# Reshaping a nanobody interface with a DeoR family regulator

The surface covered by the nanobody ran from an extended segment near the target's N terminus, across a helix with both charged and nonpolar side chains, to a tryptophan-bearing loop near the C terminus. The target was a DeoR family transcriptional regulator from Burkholderiales. Nothing was measured experimentally: all structures and effects on binding were computed predictions.

Target sequence: MRTRSAALAVNERQRKILERLMEAGDGGFLGGMTADKYSKITGASKATATRDLADLLQKDLLLVEGVGKATRYVVNVAGWNGTPG

Starting nanobody: EVQLLESGGGLVQAGDSLRLSCAASGRTSRIPKQGWFRQAPGKEREFVAAIKVIDGGTYYADSVKGRFTISRDNAKNTVYLQMNSLKPEDTAIYYCAAKVLLIDPETNFVEILDYWGQGTQVTVSS

Predicted structure:
Amino acid sequence: MRTRSAALAVNERQRKILERLMEAGDGGFLGGMTADKYSKITGASKATATRDLADLLQKDLLLVEGVGKATRYVVNVAGWNGTPG
Amino acid sequence: EVQLLESGGGLVQAGDSLRLSCAASGRTSRIPKQGWFRQAPGKEREFVAAIKVIDGGTYYADSVKGRFTISRDNAKNTVYLQMNSLKPEDTAIYYCAAKVLLIDPETNFVEILDYWGQGTQVTVSS
């Protein structure tokens, strides 16, 4: 059985970030992605990082957790009878 | 592609323990979430347990909480389901599952898919 989003285009910065989030394991991005971490990893401005992350949210590839300064982005793996993303 | 292979099923008595294993092979660096489902005869497949690879967070169906434990061995790309205090109603085919993020490096197209193993039979006699 497959549950999927439609295939979605992302830019090179966004791809790099998604790959990094997927490699997290024990030593990765515990606590999720932030705009500051995005900027450091991709070399993009904070404004670009914020726009790229918002685009990934709109595409349902990320979920947002926390509020304000505690905002974190995690990969959207929602499903399986109520397990959180 | 990702392949999932379950093992460890068998016939046990009520009250016994059993450990299921799910080895993942292929492009396993793209698996943010793994889990177990089960299907008893004449019933729909139901969720049992899941683990988020990124942070190790675990989730369980109410019917197995306190008895079953999901864990992952990162070095072996293997997920386990430790089943304690087994009951006859736990009898089912147990399926390993993985949510996989596929990224095409030439086009940067992304999709999220569920992959399933072939299943392993667990039978609990009273």
């Amino acid at each position: 059985m497959r549950t999927r989003s439609a295939a979605l285009a992302v830019n090179e910065r966004q791809r790099k970030i998604l790959e990094r989030l997927m490699e997290a394991g024990d030593g990765g991005f515990l606590g999720g992605m932030t705009a500051d971490k995005y900027s450091k990893i991709t070399g993009a401005s904070k404004a670009t990082a914020t726009r790229d992350l918002a685009d990934l949210l709109q595409k349902d590839l990320l979920l947002v957790e926390g509020v304000g300064k505690a905002t974190r982005y995690v990969v959207n793996v929602a499903g399986w009878n109520g397990t959180p993303g | 592609e990702v392949q999932l292979l379950e093992s460890g099923g068998g016939l046990v008595q009520a009250g016994d323990s059993l450990r299921l294993s799910c080895a993942a092979s292929g492009r396993t660096s793209r698996i943010p979430k793994q889990g177990w489902f089960r299907q008893a005869p004449g019933k729909e497949r139901e969720f049992v347990a899941a683990i988020k690879v990124i942070d190790g967070g675990t989730y369980y169906a109410d019917s197995v909480k306190g008895r079953f434990t999901i864990s992952r061995d990162n070095a072996k790309n293997t997920v386990y389901l430790q089943m304690n205090s087994l009951k006859p109603e736990d009898t089912a085919i147990y399926y390993c599952a993985a949510k996989v993020l596929l990224i095409d490096p030439e086009t940067n197209f992304v999709e999220i898919l569920d992959y399933w193993g072939q299943g392993t039979q667990v039978t609990v006699s009273s």

Residues are numbered sequentially along each chain, not by an antibody scheme. Initially, Asn108 and Val110 in the binder's CDR3 loop formed backbone hydrogen bonds with target Val10 and Leu8. CDR1 reached target Met22 and Val77, while binder Lys33, Phe37, Phe47, Ala50, Ala97 and Lys99 surrounded target Trp80. Every mutation was in the binder, and each mutant was made from and compared with the best design so far.

## Ile31→Thr + Asp55→Ser + Phe109→Leu

Ile31→Thr + Asp55→Ser + Phe109→Leu left predicted binding about the same and was not kept. Positions 31 and 55 had only marginal contacts to lose. In CDR3, Phe109 had lain along target Ala7, Leu8 and Ala9, whereas leucine reached only Ala9.

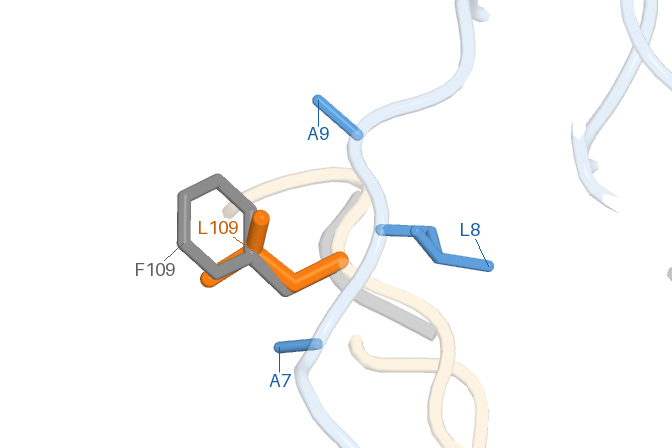
Phe109→Leu beside target Ala7, Leu8 and Ala9, with the old side chain gray, the new one orange and target residues blue. Here and below, any dashes link polar atoms that lie close in one sampled model; the discussion ignores those that don't recur across predictions.

## Ser29→Met + Arg30→Asn + Asp114→Tyr

Ser29→Met + Arg30→Asn + Asp114→Tyr was predicted to weaken binding. Arg30 in CDR1 had rested against target Glu19 and Met22, while the other two residues only grazed the target. The mutant could not be placed reliably, leaving the cause unresolved.

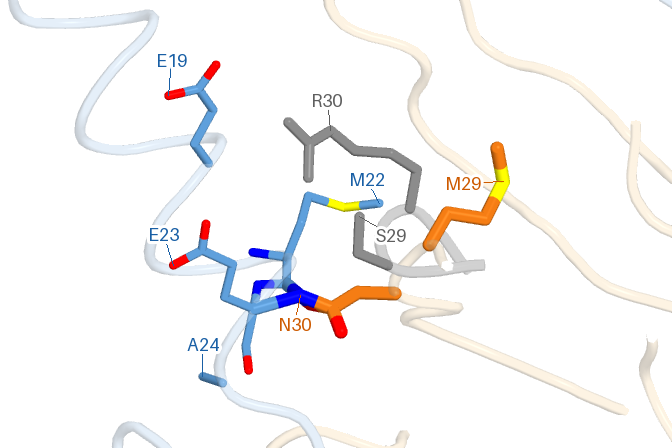
Arg30→Asn and Ser29→Met near target Glu19, Met22 and Glu23.

## Lys99→Met

Lys99→Met was predicted to strengthen binding and was carried forward. This CDR3 position lost a hydrogen bond to the backbone of target Ala78, but kept its packing against Val77 and Trp80 and reached Arg4. An uncharged chain probably suited these largely nonpolar surroundings, since burying a charge is costly. Target Arg4 also exchanged a salt bridge with binder Glu111 for a backbone hydrogen bond with binder Ile112.

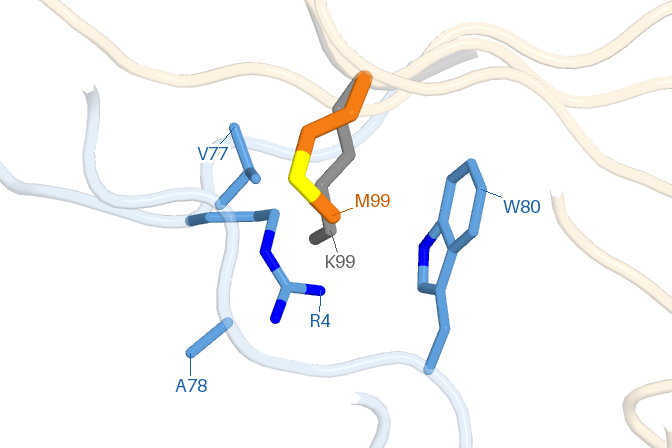
Lys99→Met among target Arg4, Val77, Ala78 and Trp80.

## Pro32→Leu + Ile54→Arg

Adding Pro32→Leu + Ile54→Arg strengthened predicted binding, and both mutations were retained. Leu32 in CDR1 kept proline's contacts with target Met22 and Val77 and extended to Val75, plausibly filling this hydrophobic patch more completely. In CDR2, Ile54 had touched target Leu30, whereas arginine found no stable partner. Their contributions were not separated.

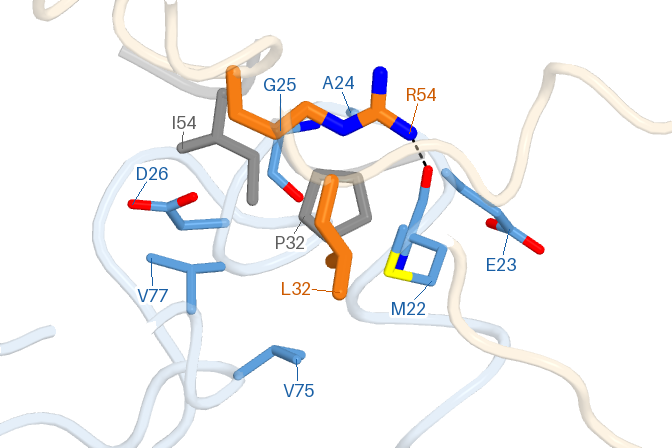
Pro32→Leu and Ile54→Arg with target Met22, Glu23, Val75 and Val77.

## Leu32→His

Leu32→His was predicted to weaken binding greatly, and no dependable model of the complex emerged. Leucine had nestled among target Met22, Val75 and Val77, whose side chains probably offered little to a polar imidazole ring.

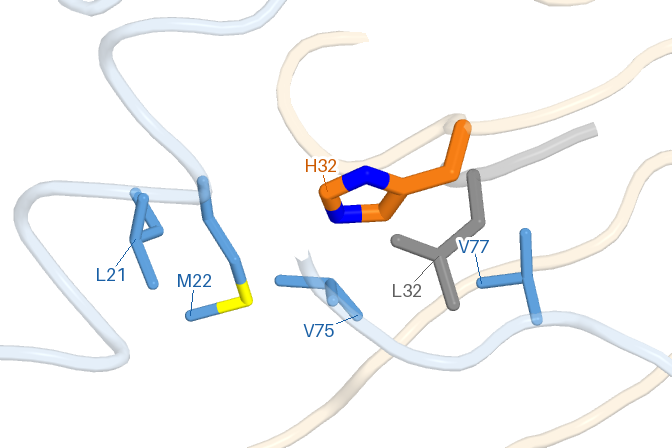
Leu32→His beside target Leu21, Met22, Val75 and Val77.

## Arg30→Asn + Gln34→Asn + Arg54→Ile

Predicted binding weakened with Arg30→Asn + Gln34→Asn + Arg54→Ile. The shorter Asn30 largely lost arginine's contact with target Met22, and position 34 stayed peripheral to target Trp80. Ile54 gained target Phe29, but binder Phe47 lost target Asn81. No single mutation could be blamed.

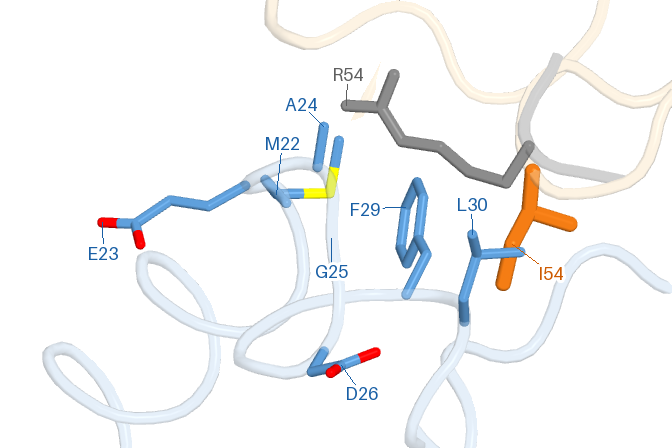
Arg54→Ile near target Glu23, Phe29 and Leu30.

## Pro105→Trp

Pro105→Trp was predicted to weaken binding. The indole kept proline's contact with target Arg15 and added Glu19, so contacts did not explain the result. Proline's restricted backbone may have helped to shape CDR3.

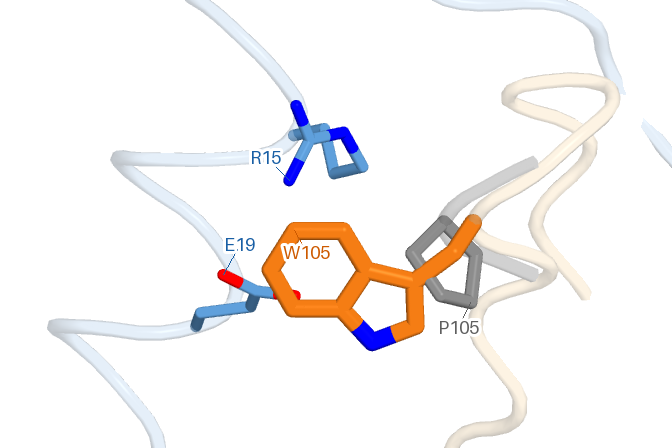
Pro105→Trp beside target Arg15 and Glu19.

## Tyr115→Glu

Tyr115→Glu made little difference to predicted binding and was not adopted. At the end of CDR3, tyrosine had touched target Met1, while glutamate made no lasting contact. Packing against a probably mobile chain end seemed to matter little.

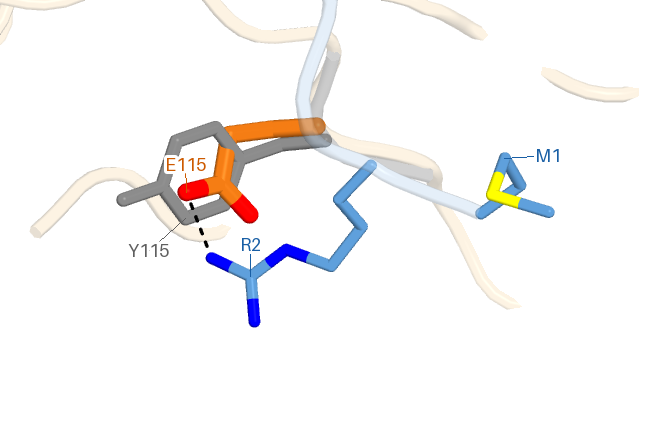
Tyr115→Glu near target Met1 and Arg2.

## Asp104→Asn + Phe109→Trp

With Asp104→Asn + Phe109→Trp, predicted binding was essentially unchanged, and the best design so far stood. Position 104 still only brushed target Arg15. Trp109 covered target Ala7 and Leu8 but lost Ala9, suggesting that this stretch accepted hydrophobic side chains of varied size.

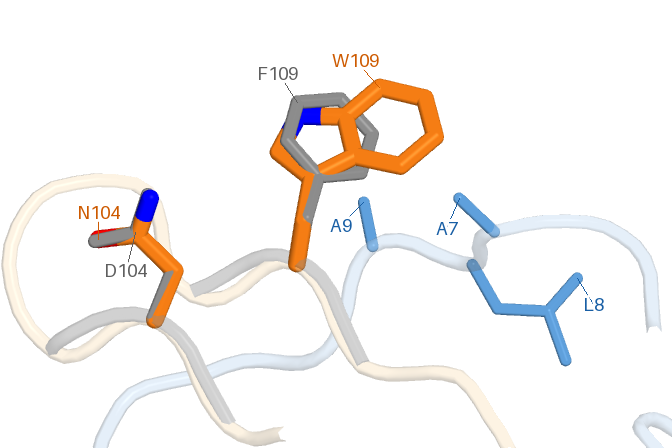
Phe109→Trp and Asp104→Asn with target Ala7, Leu8 and Ala9.

## Gly35→Asn + Leu113→Tyr

Gly35→Asn + Leu113→Tyr was predicted to weaken binding severely. Tyr113 in CDR3 kept leucine's contact with target Arg2 and added Arg4, but binder Lys33 and Phe37 lost target Trp80. Gly35 had bordered that tryptophan, so a side chain there may have disturbed its pocket.

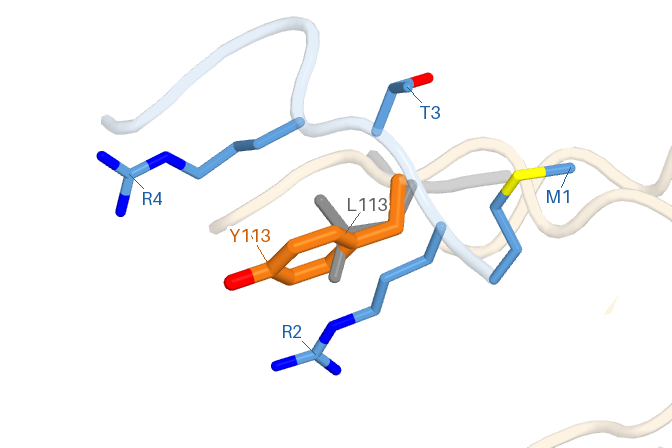
Leu113→Tyr alongside target Met1 through Arg4.

## Ser29→Leu + Gln34→Ile + Asn108→Met

Ser29→Leu + Gln34→Ile + Asn108→Met weakened modelled binding. Both CDR1 positions remained marginal. Met108 preserved the backbone pairing with target Val10 and spread onto Asn11 and Glu12, but lacked asparagine's hydrogen bond to Arg15. Binder Ile103 and Pro105 also lost contacts with the target helix, and the added packing apparently did not compensate.

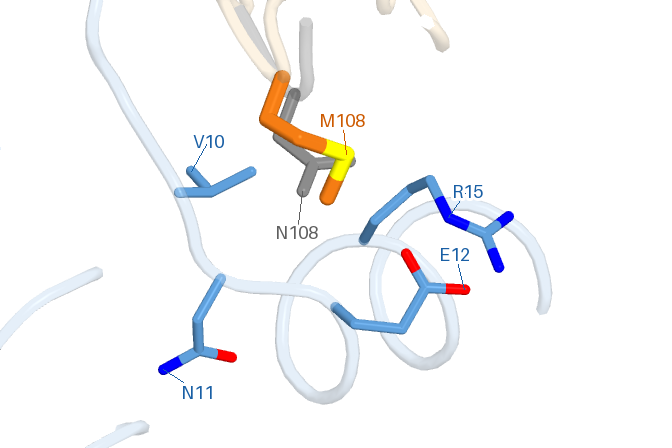
Asn108→Met among target Val10, Asn11, Glu12 and Arg15.

## Gly35→Asn + Tyr59→Val

Weaker binding was predicted for Gly35→Asn + Tyr59→Val. Asn35 pressed against target Trp80 while framework Phe47 lost it, possibly a poor exchange of an aromatic neighbor for a polar one. In CDR2, the smaller Val59 gave up tyrosine's contact with target Thr83.

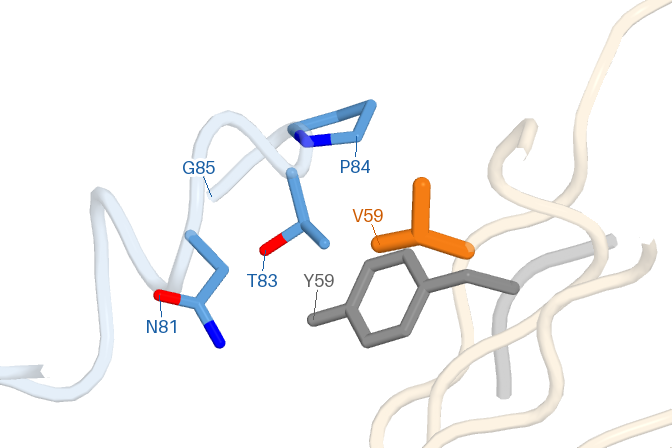
Tyr59→Val near target Asn81, Thr83 and Pro84.

## Met99→His + Phe109→Leu

Met99→His + Phe109→Leu was predicted to weaken binding sharply. His99 hydrogen-bonded to target Arg4 and still touched Trp80 but lost Val77, while binder Phe47 parted from Trp80. Leu109 again reached only target Ala9. Because that leucine had been tolerated in an earlier combination, the polar histidine was the likelier cause.

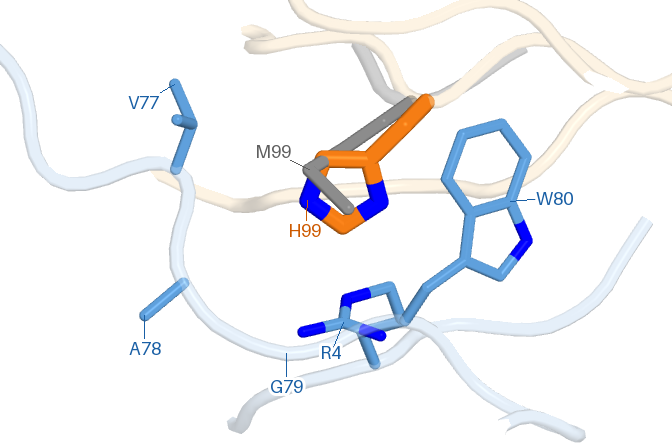
Met99→His among target Arg4, Val77 and Trp80.

## Arg30→Lys + Lys33→Tyr + Tyr115→Val

A large loss of predicted binding followed Arg30→Lys + Lys33→Tyr + Tyr115→Val. Lys30 retained target Met22, and Val115 largely withdrew from target Met1. Tyr33 still lay against target Val77 and Trp80 but lacked lysine's hydrogen bonds to the Val77 and Gly79 backbone. These may have anchored the target loop, although the mutation was never tested alone.

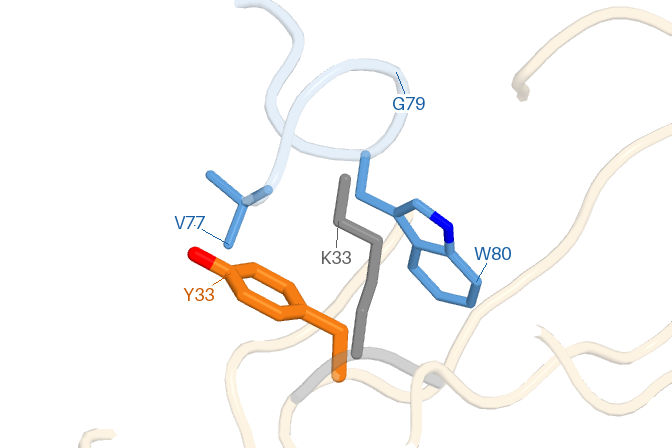
Lys33→Tyr beside target Val77, Gly79 and Trp80.

## Tyr59→Asn + Ala97→Trp + Asp114→His

Tyr59→Asn + Ala97→Trp + Asp114→His was predicted to weaken binding greatly and gave no reliable binding geometry. Tyr59 had contacted target Thr83, Ala97 had lined the pocket for target Trp80, and Asp114 had bonded to target Trp80 and Arg4. Crowding the pocket and removing the carboxylate were both plausible causes.

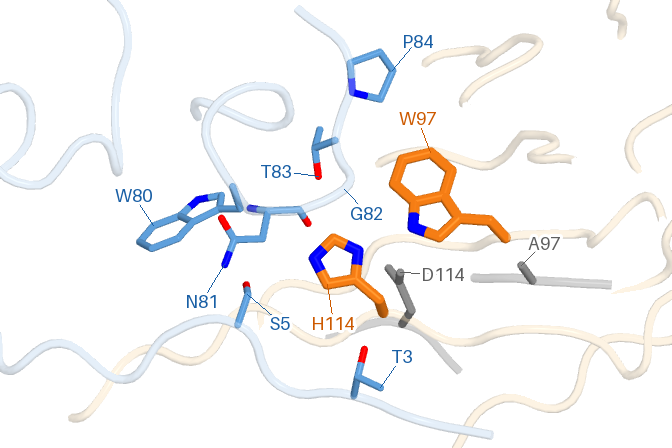
Asp114→His and Ala97→Trp with target Thr3, Ser5, Trp80 and Asn81.

## Gly35→Asp + Tyr115→Phe

Predicted binding fell steeply with Gly35→Asp + Tyr115→Phe. Phe115 preserved the contact with target Met1. Asp35 found no stable partner, and binder Phe37, Phe47 and Ala97 all lost target Trp80, suggesting that added bulk and charge had displaced the indole.

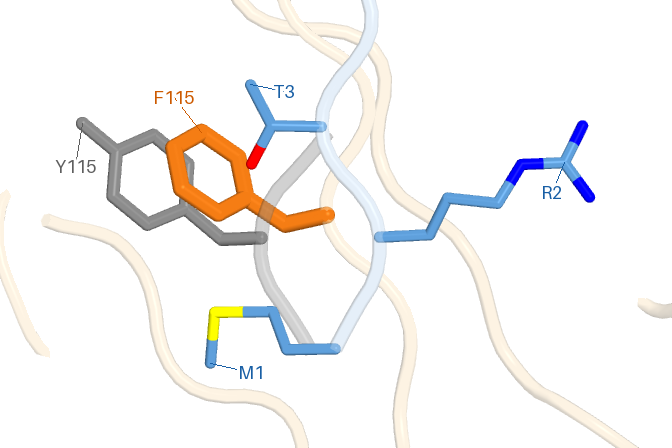
Tyr115→Phe beside target Met1, Arg2 and Thr3.

## Ala98→Phe + Glu111→Ala + Leu113→His

Ala98→Phe + Glu111→Ala + Leu113→His was predicted to strengthen binding and was kept. The contacts of these CDR3 residues did not explain the gain: position 98 stayed peripheral to target Trp80, Ala111 loosened from target Ala7, and His113 left target Arg2. Binder Arg54 and Ile112 gained target Phe29 and Leu61, respectively, so the benefit may have been indirect.

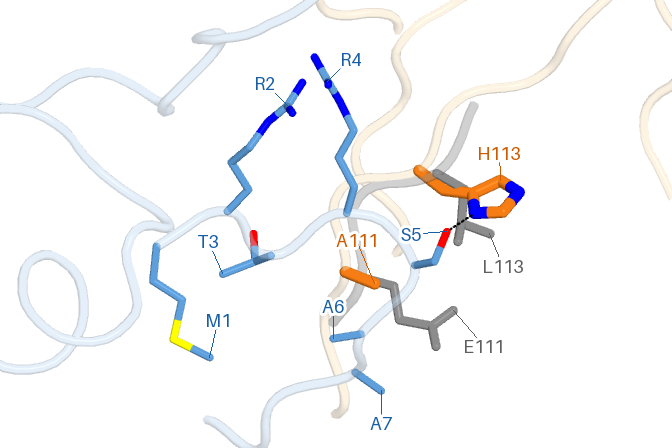
Leu113→His and Glu111→Ala alongside target Met1 through Ala7.

## The resulting design and the target's preferences

The best design overall carried Pro32→Leu + Ile54→Arg + Ala98→Phe + Lys99→Met + Glu111→Ala + Leu113→His. It was predicted to bind far more strongly than the starting nanobody. In its confidently modelled interface, binder Arg54 also formed a salt bridge with target Glu65.

Final nanobody: EVQLLESGGGLVQAGDSLRLSCAASGRTSRILKQGWFRQAPGKEREFVAAIKVRDGGTYYADSVKGRFTISRDNAKNTVYLQMNSLKPEDTAIYYCAFMVLLIDPETNFVAIHDYWGQGTQVTVSS

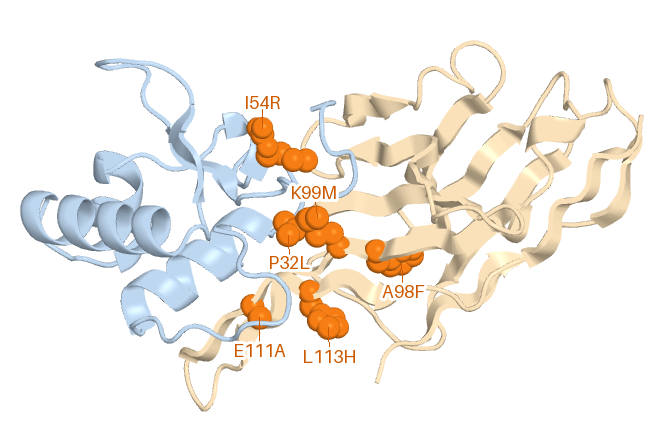
The final complex, with the target pale blue, the binder pale orange and side chains differing from the start as orange spheres.

The predictions favored a binder that enclosed target Trp80 between aromatic Phe37 and Phe47, small Ala50 and Ala97, and nonpolar Met99, with Gly35 leaving room. They also favored an aliphatic residue at binder position 32, facing target Met22, Val75 and Val77. Polar groups appeared useful where they had defined partners: binder Lys33 with the target loop's backbone, Asp114 with target Trp80, and Asn108 with target Arg15. CDR3 kept its backbone pairing with target Leu8 and Val10 and fared better with proline than tryptophan at 105, while positions 109 and 115 tolerated variation.

The binder changes to avoid, several inferred only from combined mutations, were histidine at 32 or 99, a polar side chain at 35, bulk at 97, and loss of the hydrogen-bonding side chains at 33, 108 and 114.